The target is a bacterial DinB family protein.

Target sequence: MDFAYCVEQLTTNAQTIEALCAGIPADHARWKPEAGRWSVLEVMGHLVDEEREDFRPFITTTFQGKPKTPHNPGAWILERGYNQRDLGGLVTQFREERDRSLEWLHTQADADWSTAVPFSKWFGFRAGDVLASWVAHDLLHLRQLVELKYGYIAFALAGYDIQYAGEW

Starting binder: MNLADYTEDEVLQYFVDQVRQAAGDPEGLDKALQEILYLFGILMFRPVVEEVKKQLKKEGDPDLAEELSEAQKEFLKKNQDILPVRVD

Modelled complex:
Amino acid sequence: MDFAYCVEQLTTNAQTIEALCAGIPADHARWKPEAGRWSVLEVMGHLVDEEREDFRPFITTTFQGKPKTPHNPGAWILERGYNQRDLGGLVTQFREERDRSLEWLHTQADADWSTAVPFSKWFGFRAGDVLASWVAHDLLHLRQLVELKYGYIAFALAGYDIQYAGEW
Amino acid sequence: MNLADYTEDEVLQYFVDQVRQAAGDPEGLDKALQEILYLFGILMFRPVVEEVKKQLKKEGDPDLAEELSEAQKEFLKKNQDILPVRVD
Repeated sequence: MDFAYCVEQLTTNAQTIEALCAGIPADHARWKPEAGRWSVLEVMGHLVDEEREDFRPFITTTFQGKPKTPHNPGAWILERGYNQRDLGGLVTQFREERDRSLEWLHTQADADWSTAVPFSKWFGFRAGDVLASWVAHDLLHLRQLVELKYGYIAFALAGYDIQYAGEW
Repeated sequence: MNLADYTEDEVLQYFVDQVRQAAGDPEGLDKALQEILYLFGILMFRPVVEEVKKQLKKEGDPDLAEELSEAQKEFLKKNQDILPVRVD
């Protein structure tokens, strides 16, 4: 496991996520492309709560030999009212949770990242796969945030054609 | 279900049994998939579902494994923001 690479990527990914959110007005932040899809606010609320309640605890329970703590991020969308939040506040909370994650990960550099994830014997997942997936999770939601920004341009500038730039 | 109370083989059989009880019932299959996501999370959701399908085929239920595959496609579309994967 290239632990230093993962920590560096988590650090720079957080900076990129913050930069993508900069300058997004409230109407854009709460805009949904379809009724069943997430807004920028809902993506950011998900990132805050997954940082605290999924990735950190999941790695912790793996090192303890305990099964993953169940959670329902889909239910959190409505239960926690993400689309009613302030984007600046969510970005600040995400930075704070990522800083806690990075501080905690620095105490884990010498951990056995080959430790088996309980209930994964059929596919052989390890603590290192959780860490690598955490890095990838940032990028998958970065793609989603870019898609939301692109979709909003098409929505907000209806009556003008954006295809001169190319296709999505 | 509480994973700490069971072996990995018991949990696999539990989900195989849940899927069998939901044969021909897309809503029941969706509920089984929701429980897998709840217990195993984003990372392990797909591998666990694949293991359930493999076990169904092994036990002589390949048509039900295919029903589960179709339910999974619909589940991924509904949950593409949580499970940000290509579903097309």

All structures and binding effects described here were computed, not measured.

## Mutant 1: E51V/K57R

In the binder's third helix, E51 lay against target W122, while K57 had no lasting contact. Predicted affinity increased, and this mutant became the parent. V51 still touched W122, and R57 remained free. Valine may suit an aromatic neighbour better than a carboxylate does, though neither change was tried alone.

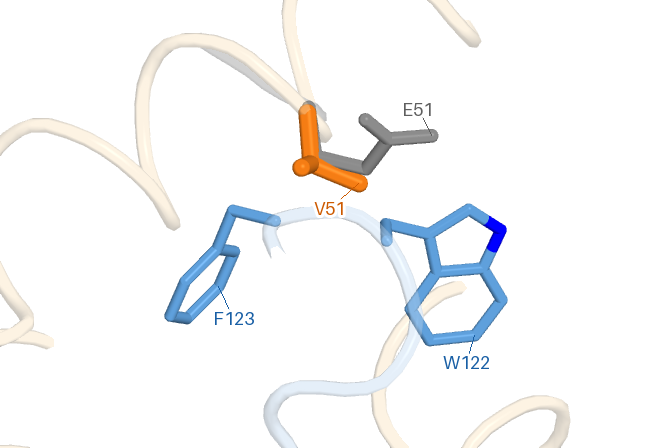
E51V beside target W122 and F123, with the old side chain gray, the new one orange and target residues blue. The close-ups each come from a single predicted structure, whose polar contacts are dashed; some don't hold up in repeat predictions, and the text doesn't count them.

## Mutant 2: E8M/D81L

E8, in the first helix, hydrogen-bonded to the backbone of target F119, S120 and K121. D81, in the fourth, formed a salt bridge with target R37 and hydrogen bonds to W38 and Q144. The mutant came out far behind in the prediction. Both replacements kept nonpolar contacts but lost these polar bonds, the likely cost.

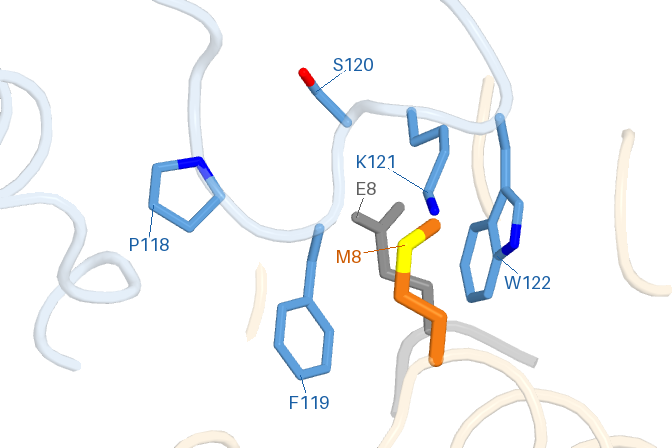
E8M with target residues P118 to W122.

## Mutant 3: E8A/D9F/L37V

Beside E8, D9 paired with target K121; L37, in the second helix, grazed target H71. Predicted affinity decreased sharply. A8 lost the backbone bonds, F9 found no stable partner, and V37 stayed marginal. The target loop probably favors acidic side chains here.

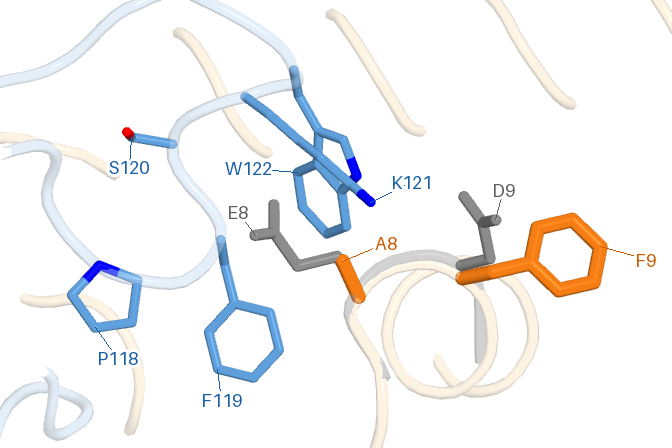
E8A/D9F with target residues P118 to W122.

## Mutant 4: T7L/L43M/P84A

L43, in the third helix, nestled among target F55, F58, F125, V130 and S133. Loop residues T7 and P84 brushed target F119 and L140, respectively. The combination was predicted to be very harmful. M43 lost F55, although A84 gained a backbone hydrogen bond to target R143. Flexible methionine may fit poorly, but the contacts hardly explain so large a drop.

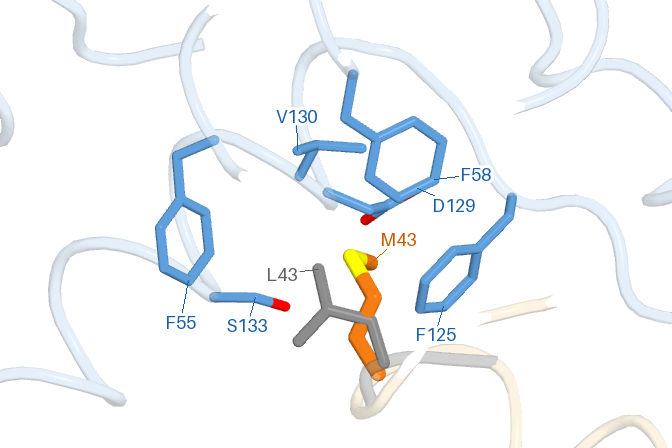
L43M among target F55, F58, F125, V130 and S133.

## Mutant 5: L12I/M44A

L12 rested on target W122, and M44 reached target F58, K68, V117, F123 and F125. There was a large decrease in predicted affinity. I12 preserved its contact, whereas A44 retained only F123, probably leaving a hydrophobic patch unfilled.

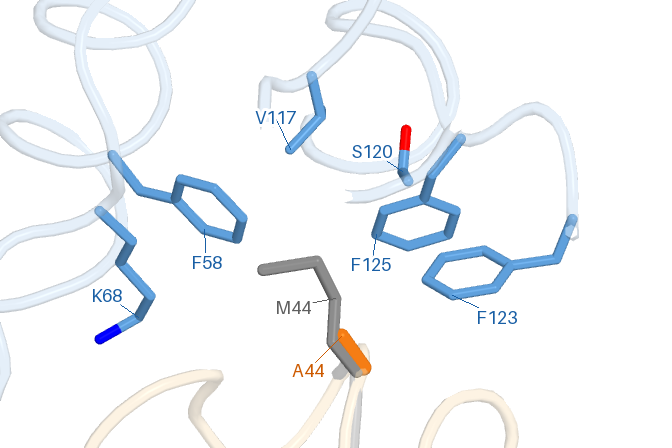
M44A with target F58, K68, V117, F123 and F125.

## Mutant 6: E8D/I82K

E8 gripped the target's F119–K121 backbone, and I82, in the fourth helix, leaned on target W38 and G74. The prediction put this mutant well behind the parent. D8 kept only the bond to F119, suggesting that length matters as well as charge. K82 lost W38, which may also have hurt.

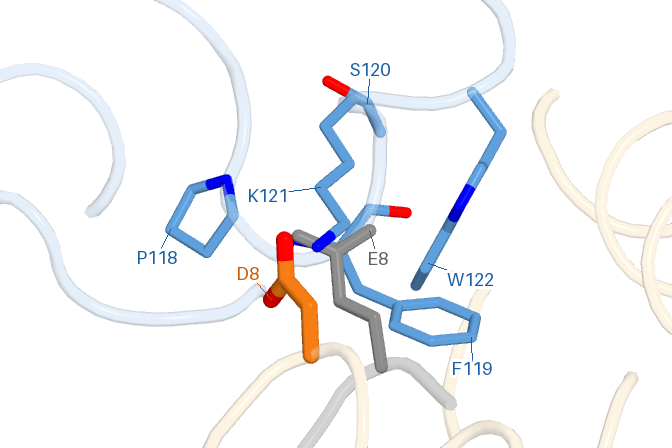
E8D with target residues P118 to W122.

## Mutant 7: E8R/V11A/Y38L

E8 and V11 both met target F119. The binder's Y38 lay along target P70 and H71, sharing a backbone hydrogen bond with the latter. Predicted affinity decreased greatly, and no reliable pose emerged. Charge reversal near target K121 and smaller hydrophobic side chains are plausible causes, but no new contacts could be assessed.

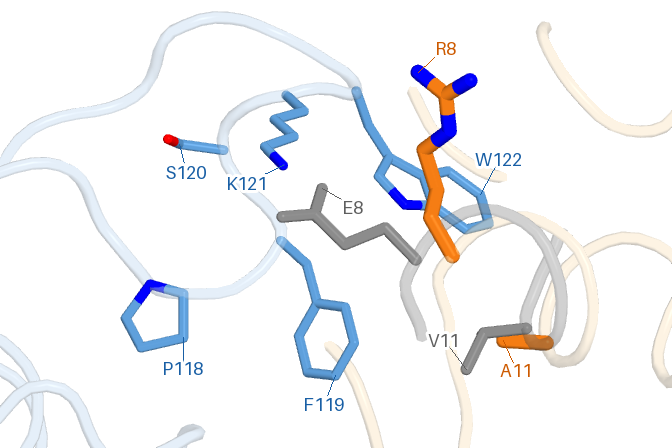
E8R/V11A with target residues P118 to W122.

## Mutant 8: L39R/F40W

In the second helix, L39 contacted target P70, and F40 skimmed target K68 and F119. These changes were predicted to be harmful. R39 still met P70, while W40 settled against F119 and hydrogen-bonded to its backbone. The contacts leave the decline unexplained; an added bond need not improve a design.

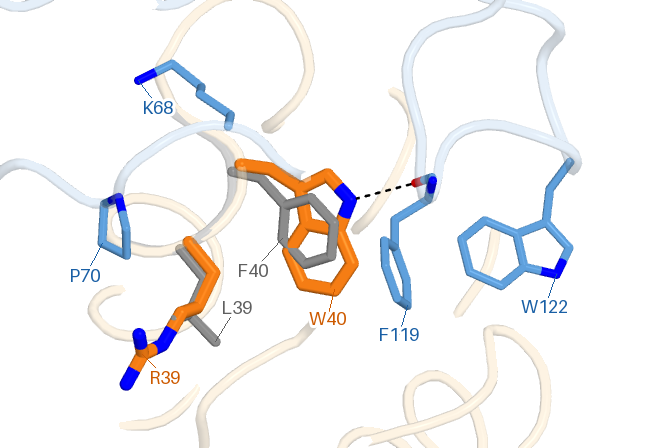
L39R/F40W with target K68, P70, F119 and W122.

## Mutant 9: Y38H/L43N/I82L

The binder's Y38 touched target P70 and H71, L43 filled the pocket around target F58, and I82 met target W38. This mutant fell far behind in the prediction, and its pose was too uncertain to interpret. Polar asparagine among aromatic rings is one possible reason.

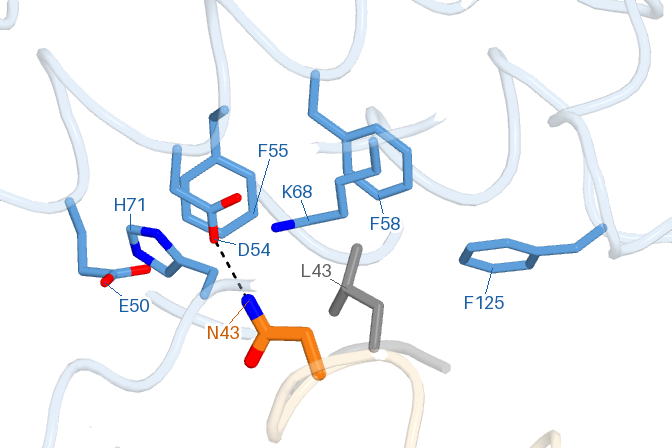
L43N with target E50, D54, F55, F58 and F125.

## Mutant 10: L3H/D9H/R86N

L3, in the N-terminal loop, contacted target P67 and F119. D9 paired with target K121, and R86 just reached target R143. A steep decrease in predicted affinity followed. H3 kept its partners and added P70, but H9 lost the salt bridge, N86 made no lasting contact, and E8 released target S120. Weaker anchoring of the first helix may be responsible.

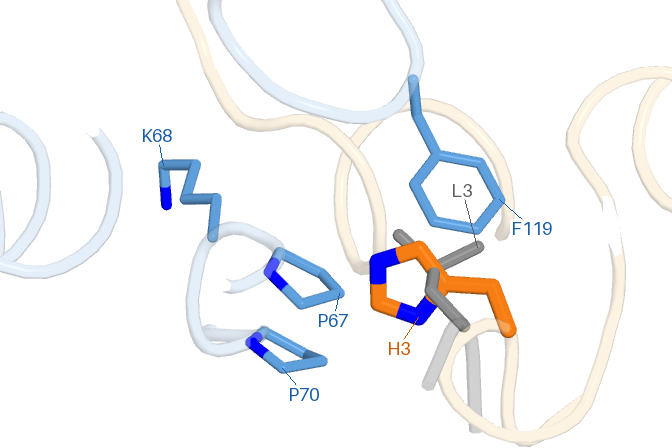
L3H with target P67, K68, P70 and F119.

## Mutant 11: L12I/L43K

L12 sat against target W122, and L43 in the aromatic pocket. The pair was predicted to be strongly harmful. I12 kept W122, but K43 traded its hydrophobic contacts for salt bridges with target E50 and D54. These apparently could not replace the lost packing, though L12I may have contributed.

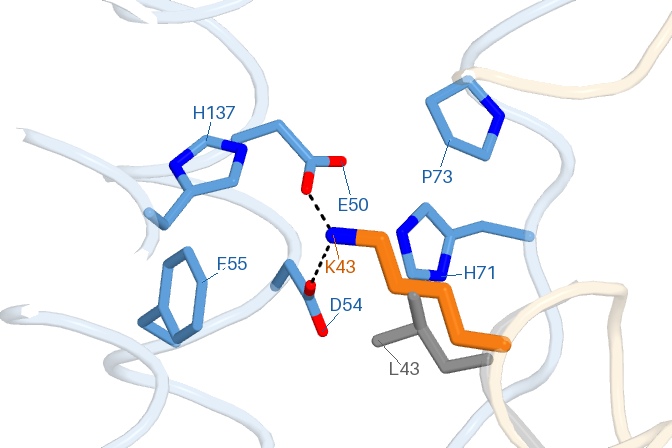
L43K with target E50, D54 and F55, the old binder laid onto the new pose.

## Mutant 12: L3I/F40L/D81V

L3 and F40 bordered target F119, while D81 bonded to target R37, W38 and Q144. Predicted affinity decreased substantially. I3 and L40 kept their predecessors' contacts, but V81 made no polar bonds. As with D81L, losing the carboxylate was a likely liability.

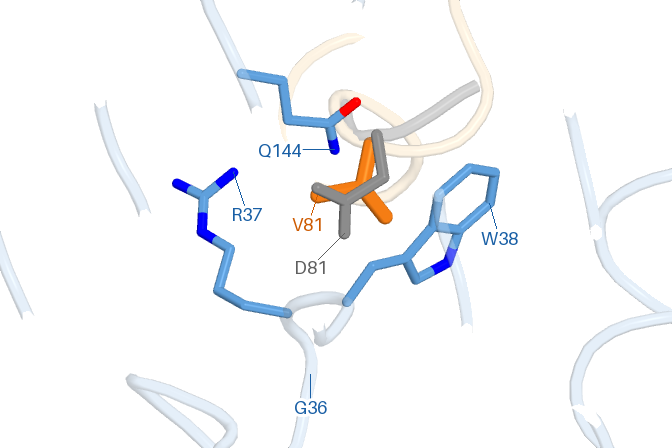
D81V with target G36, R37, W38 and Q144.

## Mutant 13: L43V/P84G/V85I

L43 occupied the aromatic pocket, while P84 and V85 lightly touched target L140 and R143, respectively. The mutant came out ahead in the prediction and became the new parent. V43 gave up V130 but, unlike methionine or lysine, kept F55, F58 and F125. Binder I42 and P47 gained contacts with target H137 and F125, respectively, so the smaller side chain may have let the helix seat better.

I85 remained peripheral, and G84 formed a backbone hydrogen bond to R143, which proline, lacking an amide hydrogen, cannot donate. A84 had also bonded there in a losing mutant, so no single change can take the credit.

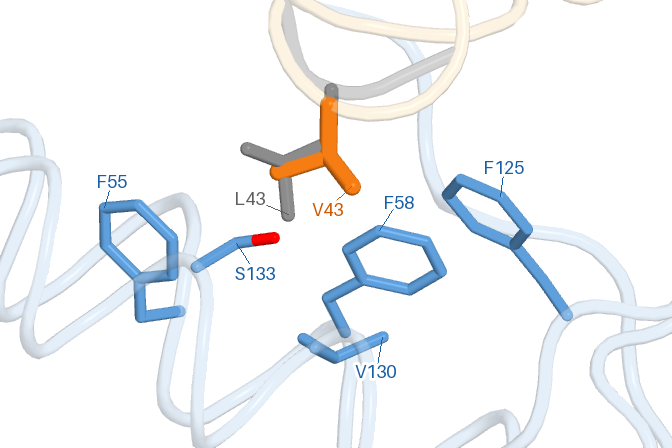
L43V among target F55, F58, F125, V130 and S133.

## Mutant 14: L3V/Y6F

L3 lay against target P67 and F119, with Y6 at the fringe of F119. Predicted affinity decreased. The replacements kept the same partners, so the cause is unclear, though the shorter valine may have covered less surface.

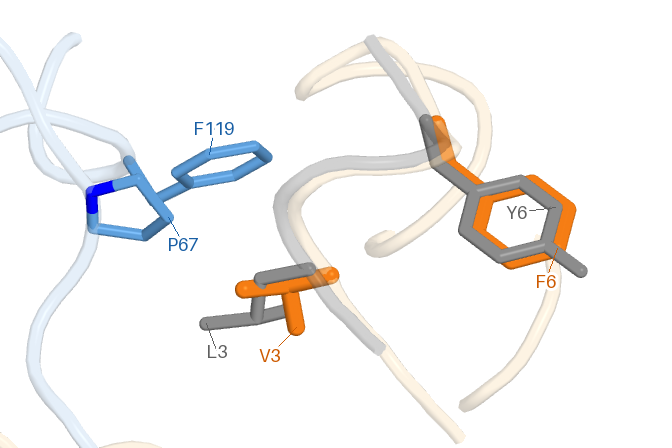
L3V/Y6F with target P67 and F119.

## Mutant 15: L3A/I42P/R86H

L3 contacted target P67 and F119, I42 rested on target H137, and R86 brushed target R143, E147 and W168. The prediction placed this mutant far behind the parent. A3 lost P67, P42 lost H137, and H86 stayed marginal. Besides the lost packing, proline may have distorted the third helix.

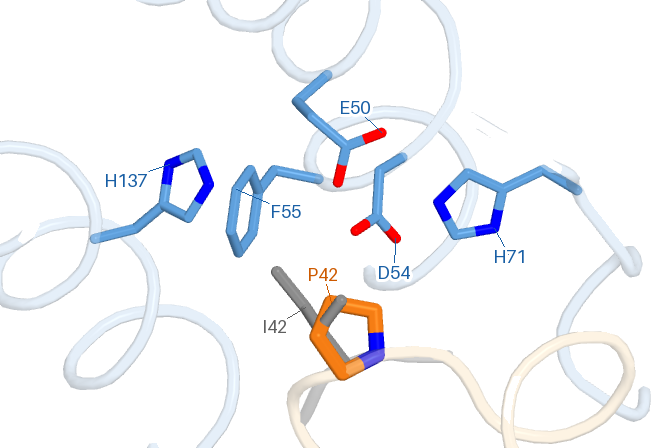
I42P with target E50, D54, F55, H71 and H137.

## What the predictions favor

The best design was mutant 13, carrying L43V/E51V/K57R/P84G/V85I. Its predicted affinity was much higher than that of the starting binder, and its interface was modelled with confidence.

Final binder: MNLADYTEDEVLQYFVDQVRQAAGDPEGLDKALQEILYLFGIVMFRPVVEVVKKQLRKEGDPDLAEELSEAQKEFLKKNQDILGIRVD

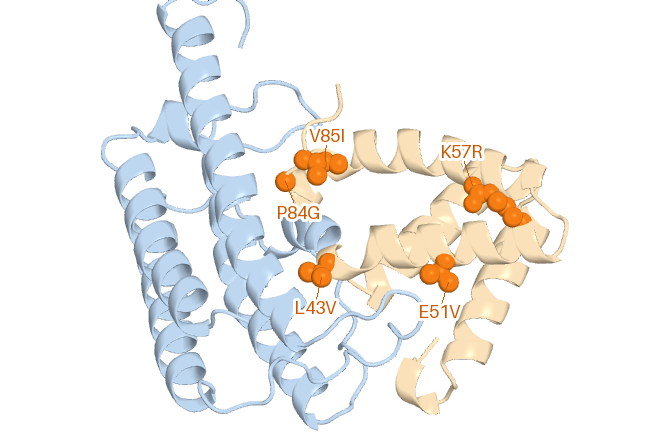
The final complex, with the target pale blue, the binder pale orange and the changed side chains as orange spheres.

The predictions favor a hydrophobic third helix facing the target's aromatic residues: compact valine at binder position 43 against F55, F58 and F125, long methionine at 44 reaching V117 and F123, and valine at 51 beside W122. Binder L3, V11, L12, Y38 and I82 supply the surrounding packing.

They also favor acidic anchors on the binder: E8 for the target's F119–K121 backbone, D9 for K121, and D81 for R37, W38 and Q144. Glycine at binder position 84 allows a backbone bond to target R143.

Since changes always came in groups, advice on single positions remains an inference. The results argue against removing those acids, shortening E8 or M44, placing polar or charged residues at 43, and introducing proline at 42.